The target is 1,4-dihydroxy-2-naphthoyl-CoA synthase from Pseudonocardiaceae.

Target sequence: MAYMCDFTISSDRSVFGQNGPRVASTAEGWIVSHLWSVVGMKRAKEIWMLCRRHDAQQALQWSLVNSVVPADELDTEVRRWCDELLALSPTVLKLVKKSFDDSLAPVRKAQDRFKILDQVNPGFWTWGEQTEGASAFLEKRAPGFSPWR

Starting minibinder sequence: GLEELFSRKLERLARVLERQQDEGDDEVTKEEFQELIDKAKELAKALREGDMKALLKLFKALQNAEGYSPKAKEILRELQQKVMDFVAAAALAQ

Structure prediction before any mutation:
Amino acid sequence: MAYMCDFTISSDRSVFGQNGPRVASTAEGWIVSHLWSVVGMKRAKEIWMLCRRHDAQQALQWSLVNSVVPADELDTEVRRWCDELLALSPTVLKLVKKSFDDSLAPVRKAQDRFKILDQVNPGFWTWGEQTEGASAFLEKRAPGFSPWR
Amino acid sequence: GLEELFSRKLERLARVLERQQDEGDDEVTKEEFQELIDKAKELAKALREGDMKALLKLFKALQNAEGYSPKAKEILRELQQKVMDFVAAAALAQ
């Protein structure tokens, strides 16, 4: 989940998207909703509800990544970012990062995946939908979710 | 690759469960912990070996929560979720 990292540096060959719904895999509710604050509601719904794939330049345009470089320059770009961080006060950086993390703590608590899933489908873990999603993927076939609509 | 990454995640979960088993828990028996530890290790092995047929068989078995305490059922669901996290990641890479 690239948008949950502090920084994301991408190659020009990378593809971005969310595939949970394609295979009946769930994500934490706060991770799903946090995407709104990164890309806006319409784009967030496009990514999560349609599972569309996006190239690196679109990810850059949408603020899903900080930087896009040719694949053979990726390690050099990452090292440059690391050198910039290492030149700064380590305690002040820890305080800044903790401030960001603490702002998400109440949302993490409020939007627990298992609580949300209990409201939507309390029997989901034995429903059969995830078995179809996993087996279709592993058998390299399209999943058939109609029985669970 | 992704198989090795998620195998290590399952092995870490098994180690956490081993520590909890050793410490004891008033809601989860040592026998329940052992079953959950064994399941985590079997899943990790299937991933490490790339045995997707075994992985699917083990995943289907995780759906049977009969006889588990409520807290042990939560751990069982976490095991199910880690398999689905792998499936979602692998599907995205394709």

All structures and binding effects here are computed rather than measured, so they may be mistaken.

## Design 1

What does Lys60→Asn, in the binder's third helix, do to the starting design?

Prediction: The modelled interaction stays about the same. Lysine rests against target Thr131, while the shorter asparagine hydrogen-bonds to it, with no evident advantage. The starting design remains the parent, the best design so far, on which the next mutation is made.

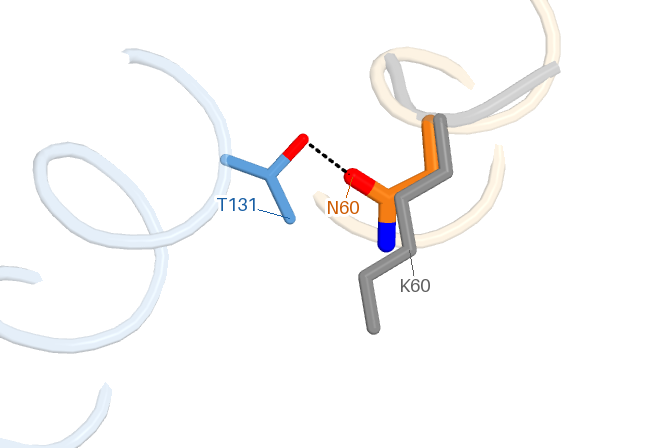
Lys60→Asn beside target Thr131, with the old side chain in gray, the new one in orange and the target in blue. Each close-up shows one of several predicted models, with close polar atoms joined by dashes; the text counts only contacts that most of the models share.

## Design 2

How does the binder fare with Leu92→Tyr, near the end of its fourth helix?

Prediction: There is little change in the modelled interaction. Both side chains lie against target loop residues Gly17 and Asn19. Tyrosine adds a hydrogen bond to the backbone of target Val15 but loses the backbone hydrogen bond to target Arg53, so the effects may cancel. The parent keeps leucine.

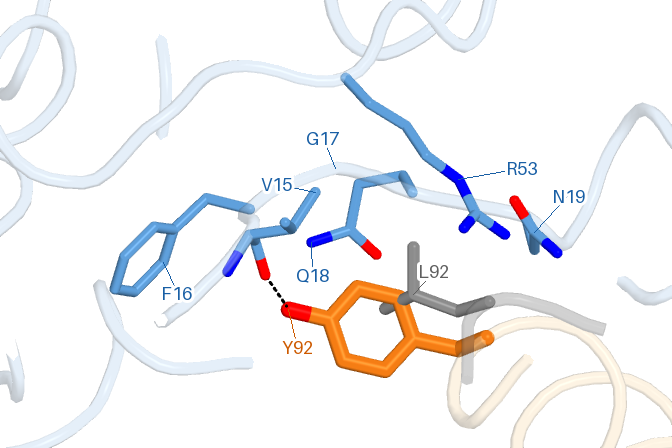
Leu92→Tyr with target Val15, Gly17, Asn19 and Arg53.

## Design 3

What follows from Lys60→His/Asp85→Leu, in the third and fourth helices?

Prediction: The modelled interaction is essentially unchanged. His60 only grazes target Thr131. Asp85 has marginal contact with target Ser25, Thr26 and Arg113, and leucine merely brushes Ser25, so it probably buries little surface. Binder Gln81 also loses contact with Arg113. Neither mutation is kept.

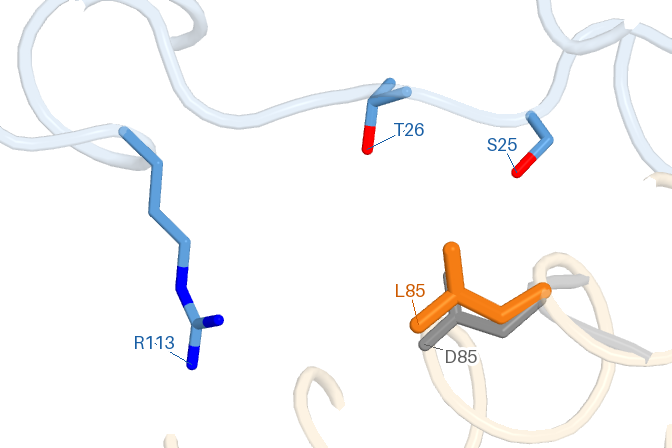
Asp85→Leu near target Ser25, Thr26 and Arg113.

## Design 4

What happens with Leu92→Phe?

Prediction: The modelled interaction gets stronger. Phenylalanine keeps leucine's contacts with target Gly17 and Asn19 and its backbone hydrogen bond to target Arg53, and now also lies against target Val15, Phe16 and Arg53. A broad, nonpolar ring seems to cover these loops better than leucine does, without tyrosine's hydroxyl to accommodate. Elsewhere, binder Gln81 gains a hydrogen bond to target Ser25, and binder Ala91 loses its backbone bond to Asn19. This design becomes the parent.

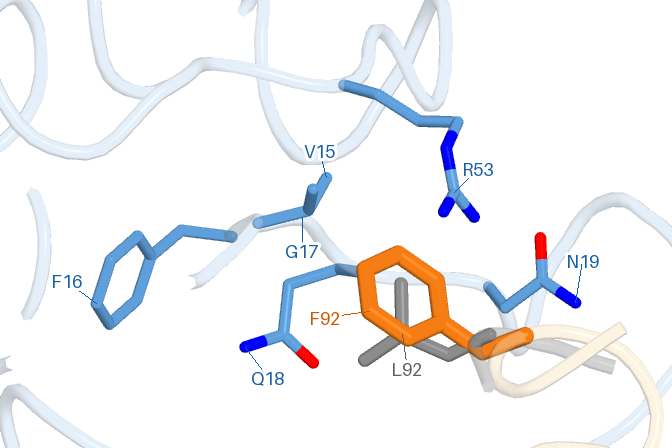
Leu92→Phe with target Val15 through Asn19 and Arg53.

## Design 5

Does Lys41→Arg/Val87→Ile, in the second and fourth helices, make a difference?

Prediction: The pair leaves the modelled interaction about where it is. Neither residue at binder position 41 has lasting contact with the target. Isoleucine, branched near the backbone like valine, keeps the contacts with target Val23, Ala134 and Phe137 and also reaches Leu138. It appears tolerated, but the parent stays.

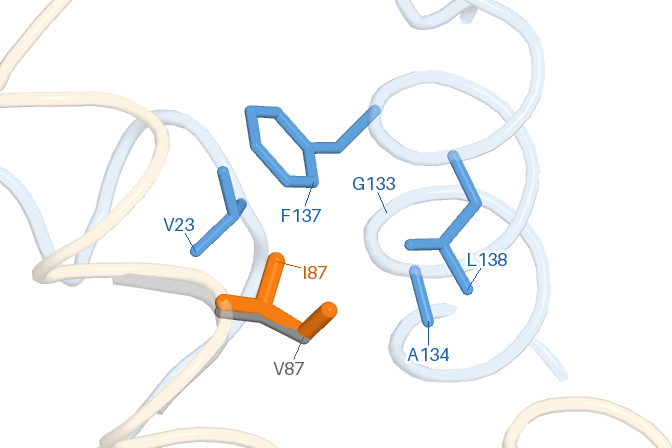
Val87→Ile among target Val23, Ala134, Phe137 and Leu138.

## Design 6

What is the effect of Phe92→Ala?

Prediction: The modelled interaction gets weaker. Alanine's methyl group cannot cover target Val15, Phe16 and Gly17 as the ring does, and the residue only skims Asn19 and Arg53. Binder Ala91 regains its backbone bond to Asn19, but binder Leu56, Gln81 and Met84 lose contacts. This supports a role for the ring's broad surface, and Phe92 stays.

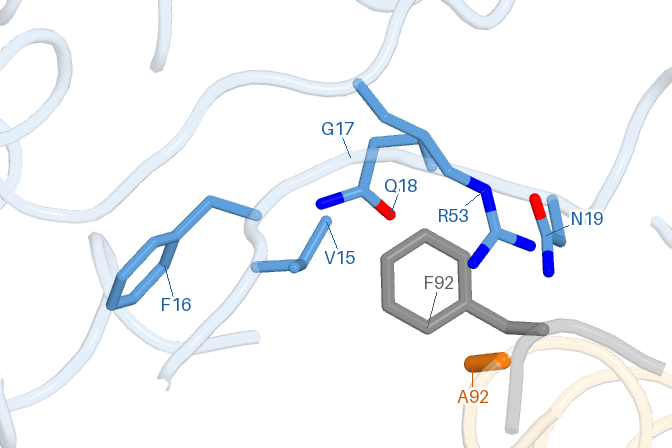
Phe92→Ala with target Val15 through Asn19 and Arg53.

## Design 7

How does Met84→Gln/Phe92→His, both in the fourth helix, compare with the parent?

Prediction: A much weaker modelled interaction results. Met84 sits among target Val23, Ser25, Gln130 and Ala134. Glutamine hydrogen-bonds to the backbone of target Ala24 but gives up the nonpolar Val23 and Ala134. His92 touches target Phe16 and bonds to the Gly17 backbone, losing the rest of phenylalanine's contacts. Hydrogen bonds seem a poor trade for this packing, though the two mutations' effects cannot be separated. Both are dropped.

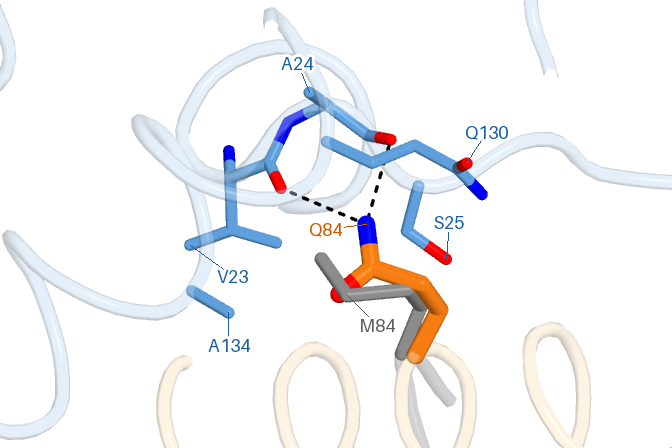
Met84→Gln among target Val23, Ala24, Ser25, Gln130 and Ala134.

## Design 8

What does Val87→Leu do?

Prediction: It weakens the modelled interaction. Leucine keeps target Ala134 and Phe137 and reaches Leu138, but loses Val23, while binder Met84 loses contact with Ala134. Isoleucine, equal in size, retains Val23 in design 5, so the position of the branch probably matters more than bulk. The parent keeps valine.

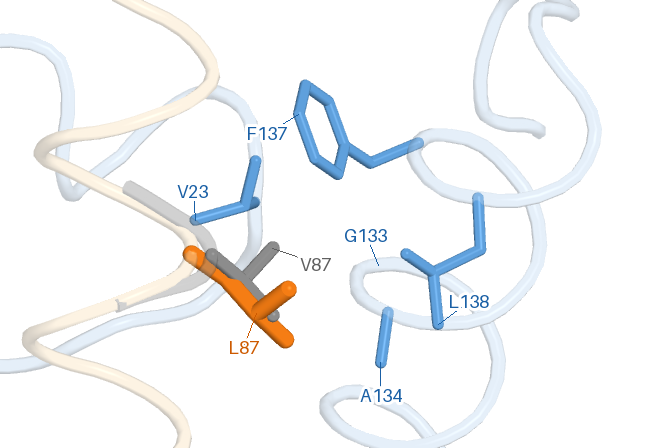
Val87→Leu among target Val23, Ala134, Phe137 and Leu138.

## Design 9

What comes of Phe59→Tyr/Glu74→Arg/Phe86→Trp, spanning the third and fourth helices?

Prediction: Together they make the modelled interaction stronger. Tyr59 keeps the ring's contacts with target Gln130 and Thr131 and adds a hydrogen bond to Gln130. Glu74 and Phe86 have no consistent partner on the target, whereas Arg74 reaches target Phe114 and Trp86 meets target Phe137 and Leu138. The larger side chains plausibly widen the interface over nonpolar surface, but no single mutation can be credited. All three pass into the new parent.

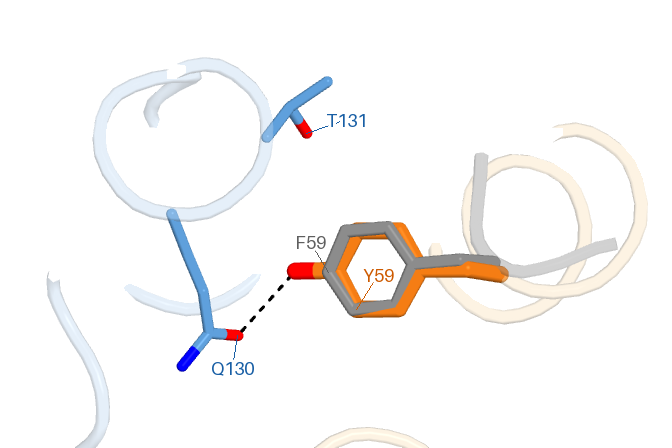
Phe59→Tyr beside target Gln130 and Thr131.

## Design 10

Where does Arg77→Asn/Met84→His, in the fourth helix, lead?

Prediction: The modelled interaction becomes weaker. Asn77 still touches target Trp125 but lacks arginine's contact with target Phe114, which binder Arg74 and Glu78 also lose. His84 hydrogen-bonds to the backbones of target Val23, Ala24 and Gln130, yet no longer nestles against Val23. Either uncovering Phe114 or placing a polar ring in methionine's site could be responsible. The parent is retained.

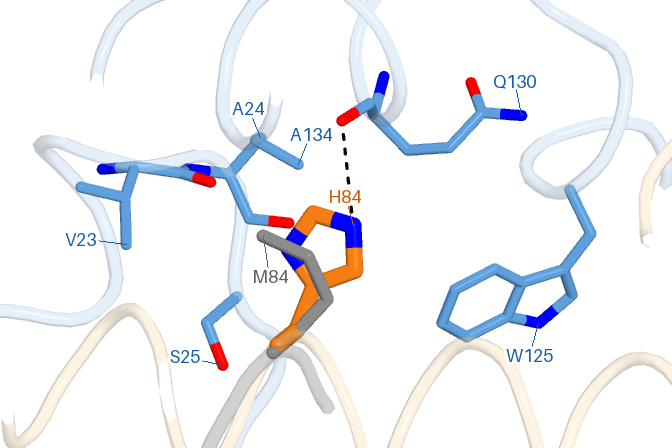
Met84→His with target Val23, Ala24, Ser25, Gln130 and Ala134.

## Design 11

How does the binder respond to Tyr59→Val/Met84→Leu/Trp86→Val?

Prediction: The modelled interaction gets far weaker. The binder cannot be placed reliably on the target, so there are no new contacts to explain the result. In the parent these residues cover target Val23, Ser25 and the helical face from Gln130 to Leu138. Replacing rings and a flexible methionine with short, branched side chains may spoil that fit. None is carried forward.

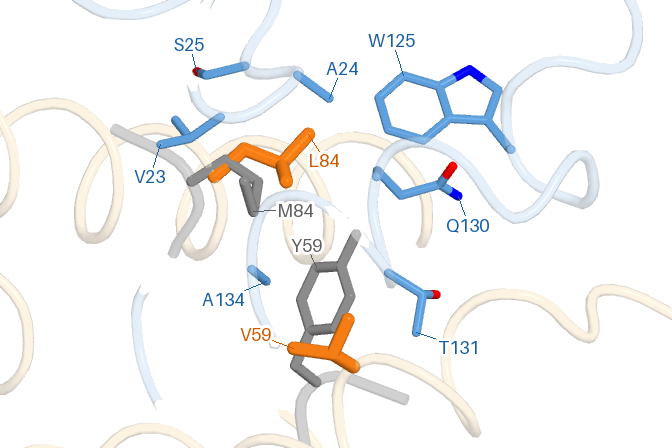
Met84→Leu and Tyr59→Val with target Val23, Ser25, Gln130, Thr131 and Ala134.

## Design 12

What is the result of Arg74→Glu/Phe92→Ala?

Prediction: This pair greatly weakens the modelled interaction. Glu74 lacks arginine's contact with target Phe114, and binder Arg77 and Glu78 lose that ring too. Of phenylalanine's partners, Ala92 keeps only target Asn19. The drop is larger than for Phe92→Ala alone in design 6, suggesting that position 74 contributes, although the parents differ. Both mutations are discarded.

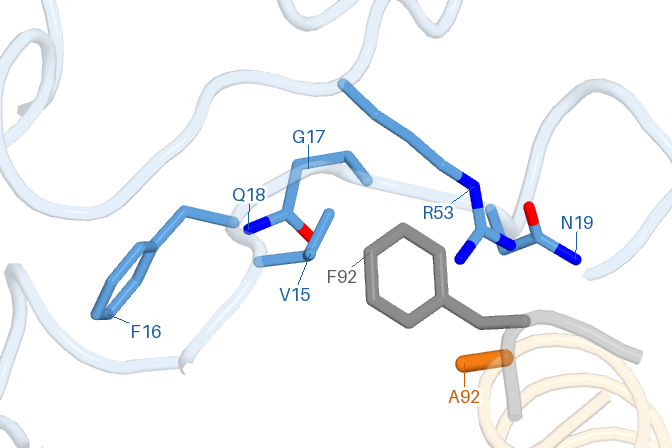
Phe92→Ala near target Val15, Phe16, Gly17, Asn19 and Arg53.

## Design 13

What does Gln63→Pro do in the third helix?

Prediction: The modelled interaction comes out weaker. Glutamine's hydrogen bond to target Thr131 gives way to a proline contact with target Thr126. Binder Tyr59 shifts from Thr131 toward target Ala134, and binder Arg74 loses target Phe114, though binder Arg77 gains a salt bridge to target Asp118. Proline lacks a backbone amide hydrogen and may distort the helix, which could explain the spread of changes. Gln63 stays.

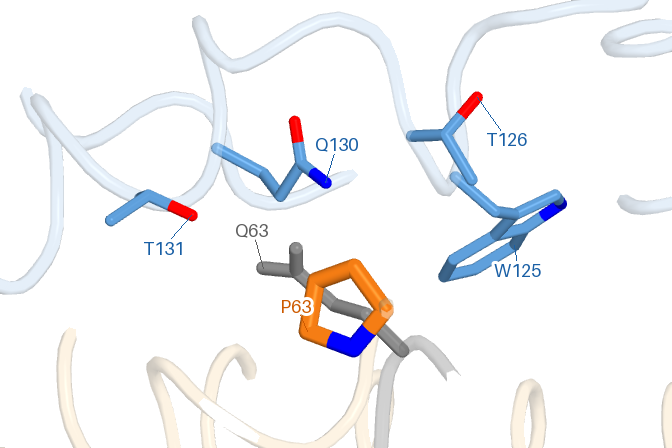
Gln63→Pro with target Trp125, Thr126, Gln130 and Thr131.

## Design 14

How does Tyr59→Gln/Gln63→Val/Phe92→His turn out?

Prediction: Against the parent, the modelled interaction is weaker. Gln59 hydrogen-bonds to target Thr131 but gives up tyrosine's contact with target Gln130. Val63 touches target Thr126 and cannot make glutamine's side-chain bond to Thr131. His92 bonds to the backbone of target Val15 but loses close packing with Val15 and target Arg53. Reduced nonpolar coverage is a plausible cost, though no mutation is isolated. The parent stands.

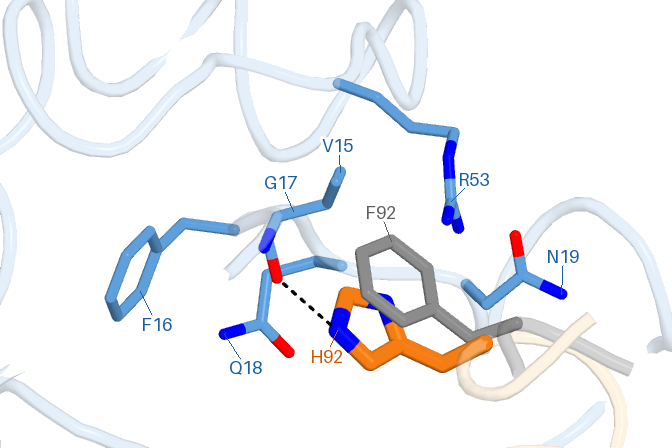
Phe92→His with target Val15 through Asn19 and Arg53.

## Design 15

What happens with Arg74→Glu/Phe92→Leu, which restores two starting residues?

Prediction: The modelled interaction weakens sharply. Binder positions 74 and 78 lose target Phe114, and Leu92 covers only target Gly17 and Asn19. A new salt bridge from binder Arg77 to target Asp118 and renewed contact between binder Ala91 and Asn19 do not compensate. As in design 12, loosening both ends of the fourth helix together appears costly. Neither reversal is kept.

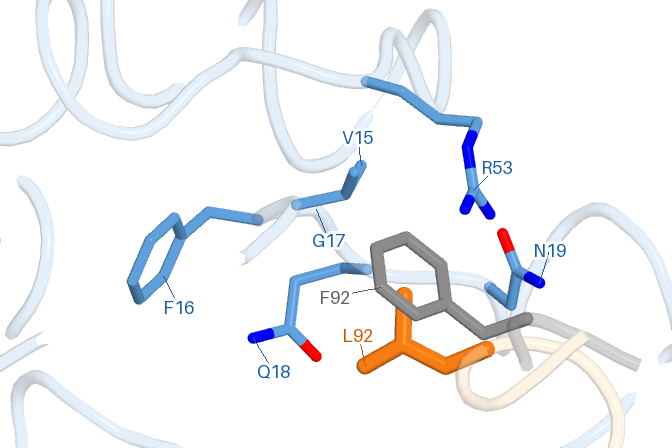
Phe92→Leu with target Val15 through Asn19 and Arg53.

## Design 16

What follows from Tyr59→Phe/Ala91→His, in the third and fourth helices?

Prediction: The modelled interaction grows stronger. Phe59 gives up the hydrogen bond to target Gln130 but still rests against Gln130 and Thr131. Ala91 touches only target Phe137, while histidine also reaches target Arg22 and Val23 and hydrogen-bonds to Asn19. The contacts point to histidine as the likelier source of the gain, although it is not tested alone. Both mutations are kept.

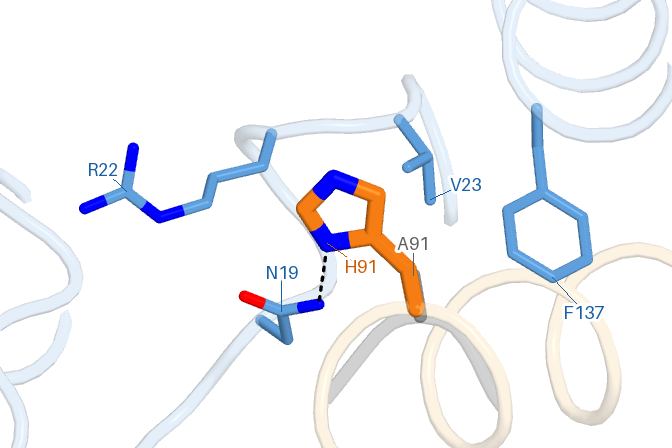
Ala91→His among target Asn19, Arg22, Val23 and Phe137.

## What the predictions favor

Design 16 is the best overall, with a modelled interaction far stronger than that of the starting design. It carries Glu74→Arg/Phe86→Trp/Ala91→His/Leu92→Phe, and position 59 is back to its original phenylalanine.

Final sequence: GLEELFSRKLERLARVLERQQDEGDDEVTKEEFQELIDKAKELAKALREGDMKALLKLFKALQNAEGYSPKAKRILRELQQKVMDWVAAAHFAQ

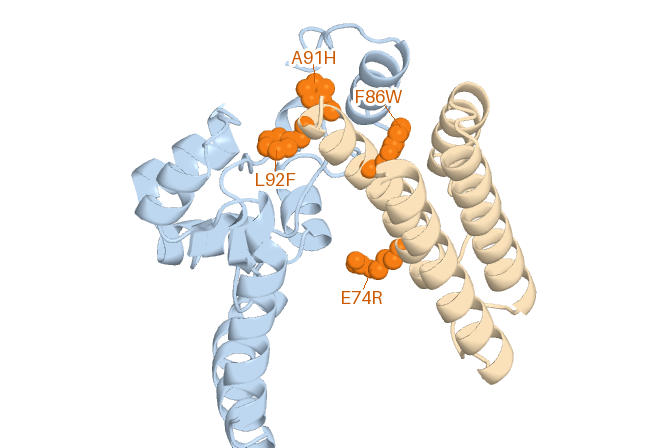
The final complex, with the target in pale blue, the binder in pale orange and the side chains that differ from the start as orange spheres.

The predictions favor a binder whose fourth helix engages the target along its length. The clearest preference is phenylalanine at position 92, spread over the target loops at Val15 to Asn19 and Arg53. In the middle, they favor valine or isoleucine at 87, reaching target Val23, and apparently flexible, nonpolar methionine at 84, though that residue is only replaced alongside others. Binder Gln80 and Gln81 supply hydrogen bonds nearby but are not varied.

Combined mutations also support long arginines at binder positions 74 and 77 over target Phe114, tryptophan at 86 against target Phe137 and Leu138, and histidine at 91 beside target Asn19. On the third helix, the favored designs have an aromatic ring at 59 and a hydrogen-bonding glutamine at 63, both facing target Thr131.

The binder residues to avoid are alanine at 92, leucine at 87 and proline at 63. Combinations that put polar residues at 84 or 92, remove the rings at 59 and 86, or return glutamate to 74 are also disfavored. On this target, a new hydrogen bond that comes at the expense of nonpolar packing is generally not predicted to strengthen binding.